Mutating a minibinder against a bacterial DUF3237 domain-containing protein

Target sequence: MFSINRLELLSSFKGKVTELIYFGNTPVGKRFDAYFEGDLSGGVLSGKMRGVDYILSRSDGVAEISIRAAIVTHDGVNISVVIAGYHRDGEIKDTYVKMVTGNERYRWLTSAIIIGKGKSASEQLEIDYFYEA

Starting binder: SAENLSEEELDKLAAELMDALQRFLFEGDSPSKLKNAYEDAVKRKGGRKNESLDLVAKQVRRTIQVIEKEEEEAAQ

Co-folded model of the target and the binder:
């Protein structure tokens, strides 16, 4: 059994849904896109993030998360973001996060193990992102 | 007439309406629960402007429009 290194706070996201497109109650569940934007602060990464979550809310109470997003850091660097995971009981429980950038200061994120955990029980989206140090 | 809600009370109403939308989308709440929450929020808002509530109400209204079209087609 391999050990896991310490998780450290990468950043905390606080944002909101800016547009929602509901595709109806389909045979595989309720399908909707949630466009979002917000701020990243705390930890070692700060800036703004915006994107879209292509959500499938399954009839068993689990929602599948599929996000494409971009971060613009406080110092003007663009970072590509892809997130996959699950949402249940008002929590985002299992989120794999992939970040990619060519910028020398931030390119270490491109091979970092990053996970997210958060809440969506209010009009605010609140997610903490952690990396394996 | 509509209630004389403060800006803070309108922000709370926005959060309540968003919670209703989330329950519909994620928790399987019925279309009627969402429609009732929307109608209540619009009534209590009145003609007042509030950025948060206006945004959420727009998203909920658009969602209800899709629901109503589905219901209309199922009835045909």
């Amino acid at each position: 059994m391999f050990s896991i290194n310490r998780l450290e706070l990468l950043s905390s996201f606080k944002g909101k849904v800016t547009e929602l497109i509901y595709f109806g109650n389909t045979p595989v569940g309720k399908r909707f896109d949630a466009y979002f934007e917000g701020d990243l602060s705390g930890g070692v990464l700060s800036g703004k993030m915006r994107g879209v979550d292509y959500i499938l809310s399954r009839s068993d109470g689990v929602a599948e998360i599929s996000i494409r997003a971009a971060i613009v850091t406080h110092d003007g660097v663009n970072i590509s973001v892809v997130i996959a995971g699950y949402h249940r009981d008002g929590e985002i429980k299992d989120t794999y996060v992939k970040m990619v950038t060519g910028n020398e200061r931030y390119r270490w994120l491109t091979s970092a193990i990053i996970i997210g955990k958060g809440k969506s029980a209010s009009e605010q989206l609140e997610i903490d992102y952690f990396y394996e140090a | 007439s509509a209630e004389n809600l403060s800006e803070e009370e309108l922000d709370k109403l926005a959060a309540e309406l968003m919670d209703a939308l989330q329950r519909f989308l994620f928790e399987g709440d019925s279309p009627s629960k969402l429609k009732n929450a929307y109608e209540d929020a619009v009534k209590r808002k009145g003609g007042r402007k509030n950025e948060s509530l206006d945004l959420v109400a727009k998203q909920v209204r658009r969602t209800i429009q899709v629901i109503e079209k589905e219901e209309e087609e199922a009835a045909q």

Nothing here was measured: all structures and effects on binding are a model's predictions.

Trial 1. F24V+L25M changed neighbors on binder helix 1. Phe24 had rested against target Tyr22 and Lys30, and Leu25 against target Tyr22 and Phe32. After these mutations, the binder was predicted to bind far more loosely than the starting design, the first template. Met25 reached target Leu20 and Phe32, but Val24 only grazed the surface and neither retained Tyr22. Losing the ring's broad packing may have contributed.

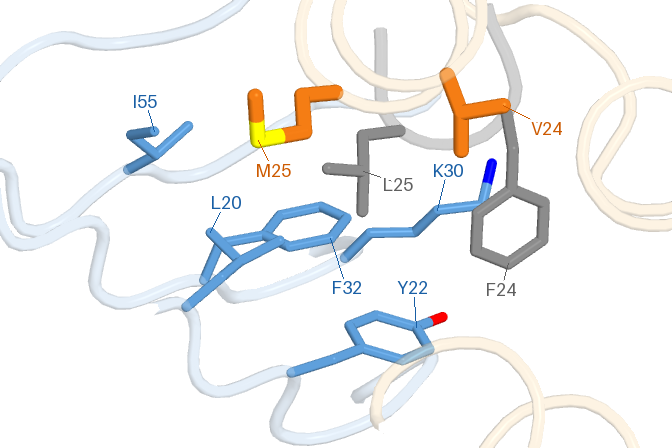
F24V+L25M near target Tyr22, Lys30 and Phe32, with old side chains gray, new ones orange and target residues blue. Dashes in these pictures mark polar contacts in a single prediction; the discussion ignores those that don't recur across predictions.

Trial 2. A14M+E70K replaced Ala14, which skimmed target Glu123, and helix 3's Glu70, which hydrogen-bonded to the backbone of target Asn25. Given this pair, the model expected greatly diminished binding. It could not place the binder with confidence, leaving no contacts to interpret.

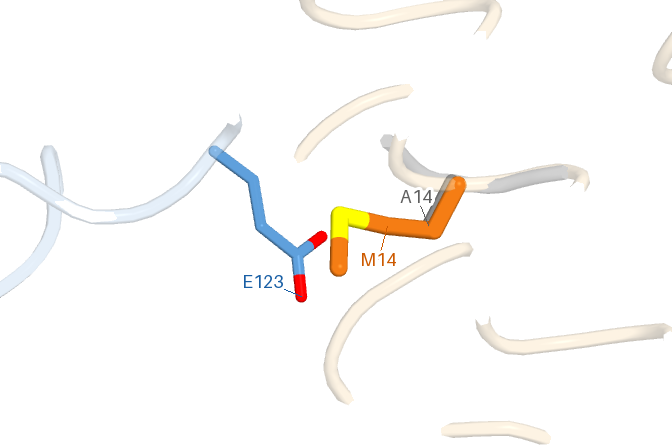
A14M beside target Glu123, with the variant laid onto the template's pose.

Trial 3. Q22V+L25V altered binder Gln22, at the fringe of target Ser120 and Ser122, and Leu25, against target Tyr22 and Phe32. My read of the prediction was a probable loss in affinity. Val22 met Ser120, while Val25 exchanged Tyr22 for target Leu20 and Ile55. Binder Phe24 lost its backbone hydrogen bond to target Lys30 and binder Phe26 left Phe32, suggesting that the hydrophobic cluster had settled less favorably.

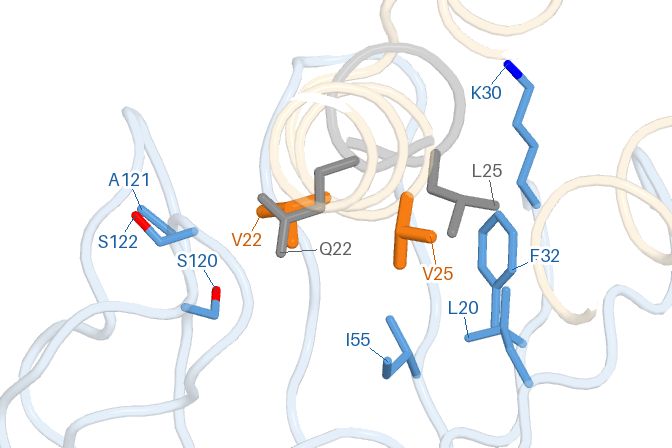
Q22V+L25V among target Leu20, Phe32, Ile55 and Ser120.

Trial 4. A14S+E70K revisited Ala14, near target Glu123, and Glu70, bonded to target Asn25. The binder was expected to bind about as before, so the template stayed. Ser14 hydrogen-bonded to Glu123, while Lys70 found no lasting partner. Since trial 2 also carried Lys70, its collapse pointed to Met14, perhaps too bulky for that spot.

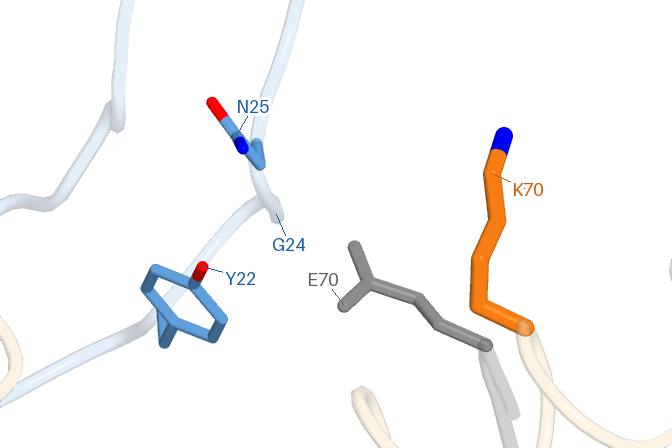
E70K near target Tyr22, Gly24 and Asn25.

Trial 5. F24D+T63I changed binder Phe24 and Thr63, which both leaned on target Tyr22, the former also on Lys30. The model expected much weaker binding and found no reliable placement. Aspartate would be a poor substitute for a ring against tyrosine, though Ile63 may have shared the cost.

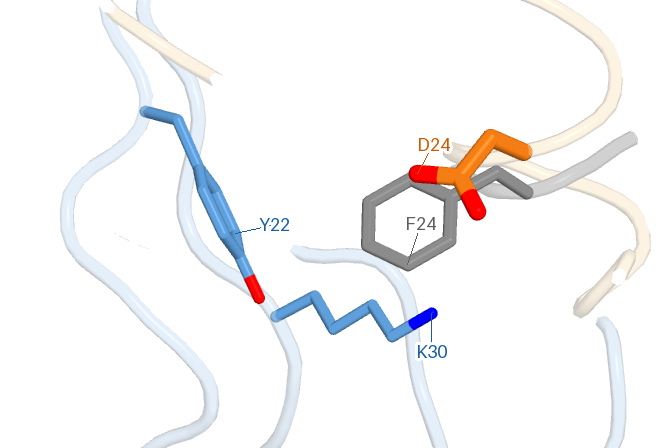
F24D beside target Tyr22 and Lys30.

Trial 6. L25R+F26L replaced Leu25, on target Tyr22 and Phe32, and Phe26, nestled among target Phe32, Ile55, Ala63 and His87. I read this as a drop in predicted affinity. Leu26 kept only His87, and Arg25 lay against target Leu20, Phe32 and Ile55. The pair plausibly underfilled one hydrophobic site and brought a charge into another.

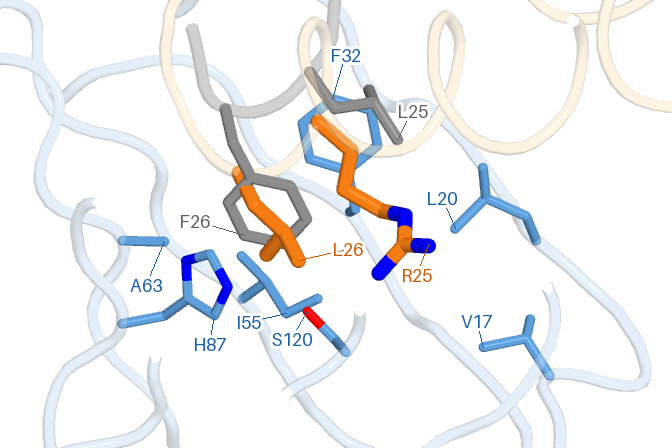
L25R+F26L among target Leu20, Phe32, Ile55, Ala63 and His87.

Trial 7. Q22K+S52R changed binder Gln22, which brushed target Ser120 and Ser122, and helix 3's Ser52, which hardly reached target Glu123. After this, the binder was predicted to bind far tighter, and it became the template. Lys22 hydrogen-bonded to Ser120 and the Ser122 backbone, Arg52 formed a salt bridge with Glu123, and binder Asp19 picked up a hydrogen bond to Ser122. Long, positive side chains seemed to suit this polar, acidic loop, although their separate contributions were unresolved.

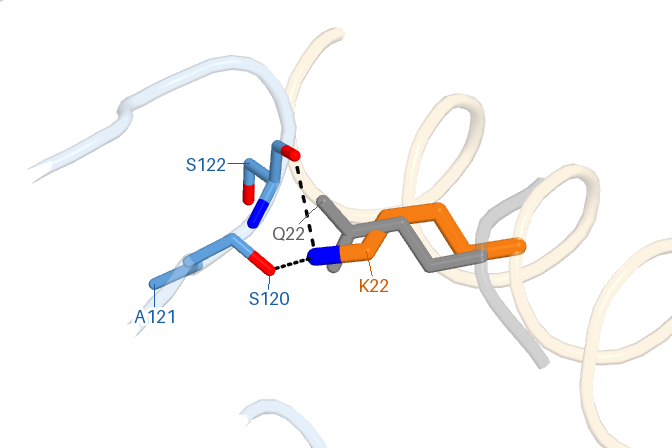
Q22K beside target Ser120, Ala121 and Ser122.

Trial 8. L25V+R62Y altered Leu25, now against target Leu20, Tyr22 and Phe32, and Arg62, only just touching target Glu19 in this pose. The model expected sharply diminished binding. Val25 kept Phe32 and reached target Ile55 but lost Leu20 and Tyr22, and Tyr62 held nothing steadily. Binder Asp19 and Lys22 also gave up hydrogen bonds to the target serines, so the disturbance apparently spread along helix 1.

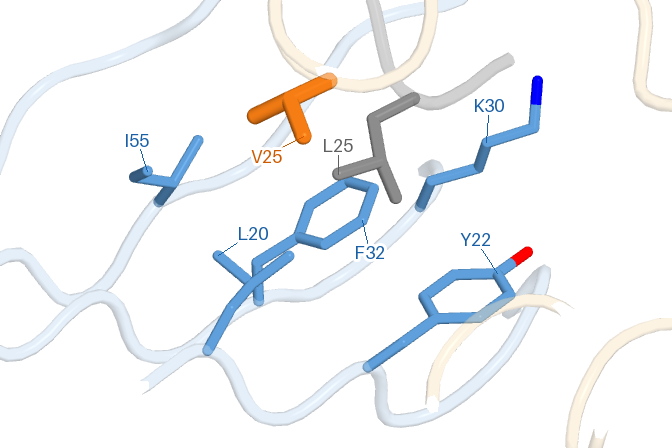
L25V among target Leu20, Tyr22, Phe32 and Ile55.

Trial 9. D11S+Q59M replaced Asp11, which had no stable target partner, and helix 3's Gln59, which lay on target Glu19 and hydrogen-bonded to the backbone of target Leu20. My read was a gain in predicted affinity, and both mutations entered the template. Ser11 stayed unengaged, while Met59 packed against Glu19 and Leu20. Nonpolar packing along this strand may have outweighed the lost hydrogen bond, though an indirect effect of Ser11 remained possible.

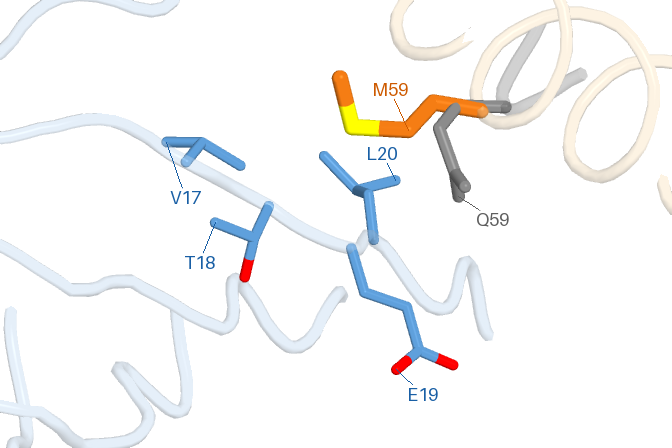
Q59M along target Val17, Thr18, Glu19 and Leu20.

Trial 10. K12E+R62K changed Lys12, which made no persistent target contact, and Arg62, here salt-bridged to target Glu19. The binder was expected to bind much as it had, and the template was retained. Glu12 stayed out of the interface and Lys62 preserved the bridge, suggesting that either positive side chain could serve.

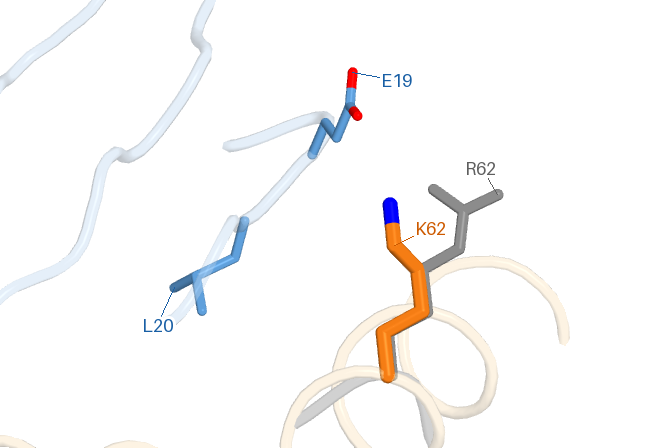
R62K beside target Glu19 and Leu20.

Trial 11. K22I+F24M replaced binder Lys22, bonded to target Ser120 and Ser122, and Phe24, against target Tyr22 and Lys30. Given these, the model expected diminished binding. Ile22 touched Ser122 without hydrogen bonding, and Met24 retained only the backbone bond to Lys30. Either the missing polar tip or the missing ring could have explained the loss.

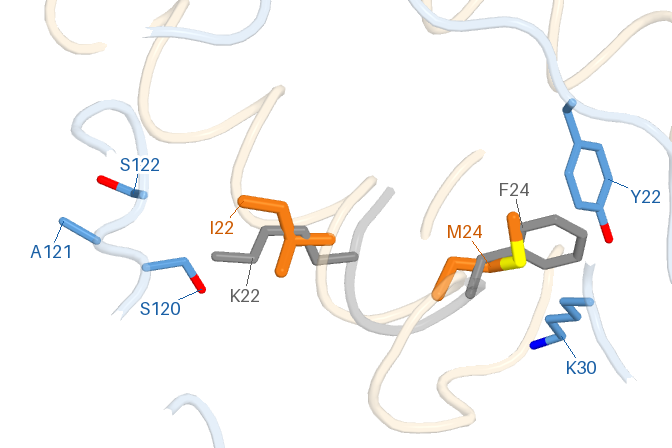
K22I+F24M near target Tyr22, Lys30, Ser120 and Ser122.

Trial 12. V56Y+E70Y altered Val56, at the margin of target Glu123, and Glu70, bonded to the target Asn25 backbone. Computed affinity fell, on my reading. Tyr56 packed against and hydrogen-bonded to Glu123, and Tyr70 traded Asn25 for target Gly24. However, binder Met18 and Asp19 let go of target Ser122, and binder Arg52 stopped packing against Glu123. Tyr56 may have crowded an already well-occupied loop.

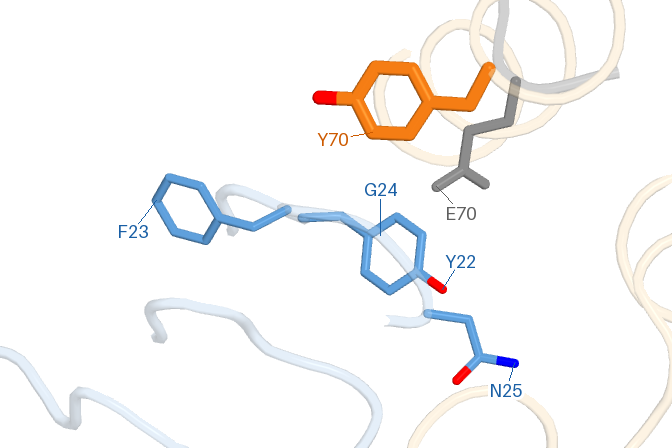
E70Y near target Tyr22, Phe23, Gly24 and Asn25.

Trial 13. K22Q+L25F changed binder Lys22, on target Ser120 and Ser122, and Leu25, on target Leu20, Tyr22 and Phe32. Afterward the binder was predicted to bind more loosely. Phe25 kept leucine's partners, but Gln22 held only Ser120. Binder Arg52 came close to the like-charged target Lys16, and binder Arg62 lost its bridge to target Glu19, so the cost may have been partly electrostatic.

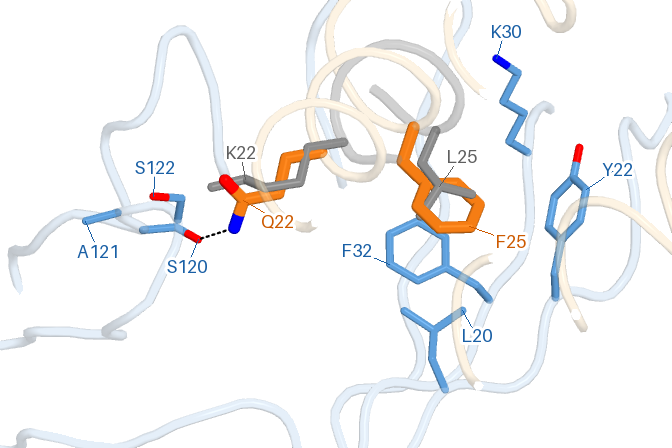
K22Q+L25F near target Leu20, Tyr22, Phe32, Ser120 and Ser122.

Trial 14. K22Q+F26H again replaced Lys22 at the target serines, along with Phe26, which contacted target Phe32, Ala63 and His87. The model expected weaker binding. Gln22 kept only the bond to the target Ser122 backbone, while His26 gained a hydrogen bond to target Ser57 and lost Ala63. Glutamine again seemed an incomplete stand-in for lysine, and the more polar ring may have suited its site less well.

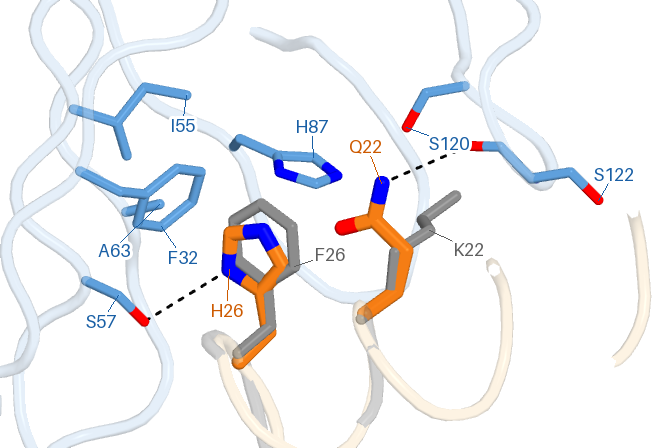
K22Q+F26H near target Phe32, Ser57, Ala63, His87, Ser120 and Ser122.

Trial 15. M18R+R52H altered Met18, lying across target Ser122 and Glu123, and Arg52, salt-bridged to Glu123. I read a loss in predicted affinity. Arg18 bonded to the Ser122 backbone, apparently displacing binder Lys22 toward target Ala121, while His52 made no sustained contact. Both positions had released Glu123, a plausible cause.

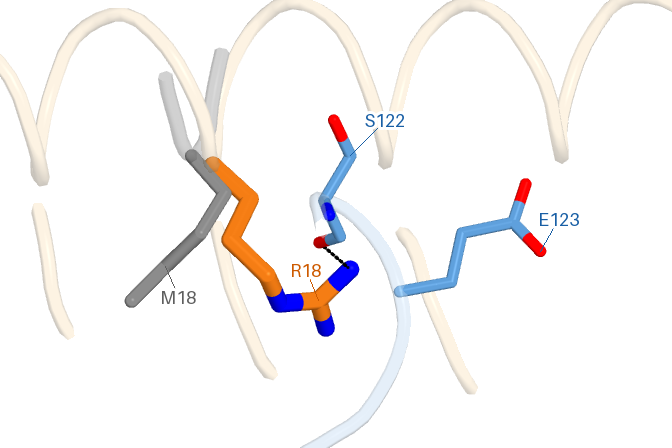
M18R beside target Ser122 and Glu123.

Trial 16. F24E+R52K replaced Phe24, against target Tyr22 and Lys30, and Arg52, paired with target Glu123. With these mutations, the binder was expected to bind far more loosely. Lys52 preserved arginine's contacts, and Glu24 formed a salt bridge with Lys30 but lost the ring's packing. That pointed toward position 24, where a charge pair seemed unable to replace an aromatic surface.

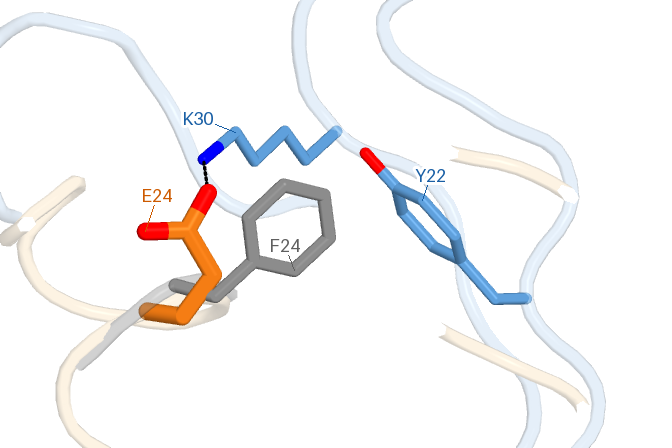
F24E beside target Tyr22 and Lys30.

The best design was the template from trial 9, carrying D11S+Q22K+S52R+Q59M. It had a confidently modelled interface and was predicted to bind far better than the start.

Final binder: SAENLSEEELSKLAAELMDALKRFLFEGDSPSKLKNAYEDAVKRKGGRKNERLDLVAKMVRRTIQVIEKEEEEAAQ

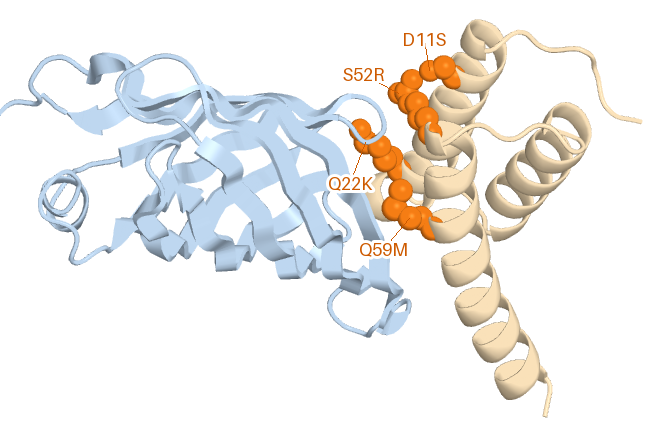
The final complex, with the target pale blue, the binder pale orange and side chains that differ from the start as orange spheres.

The predictions favored a hydrophobic core on binder helix 1: Phe24 against target Tyr22 and Lys30, Leu25 against target Leu20, Tyr22 and Phe32, and Phe26 against target Phe32, Ala63 and His87. Every variant that changed one of these fared worse, although mutations always came in pairs. At the target's polar Ser120 to Glu123 stretch, the predictions favored binder Lys22 as a hydrogen-bond donor and a long positive residue at 52, supported by Met18 and Asp19. On helix 3, they favored methionine at 59 over target Leu20 and a positive charge at 62 facing target Glu19, with binder Thr63 and Val66 covering target Tyr22.

The predictions argued against smaller or charged residues at binder positions 24 to 26, bulk at 14 and perhaps 56, and new contacts gained at the expense of the established hold on the target loop.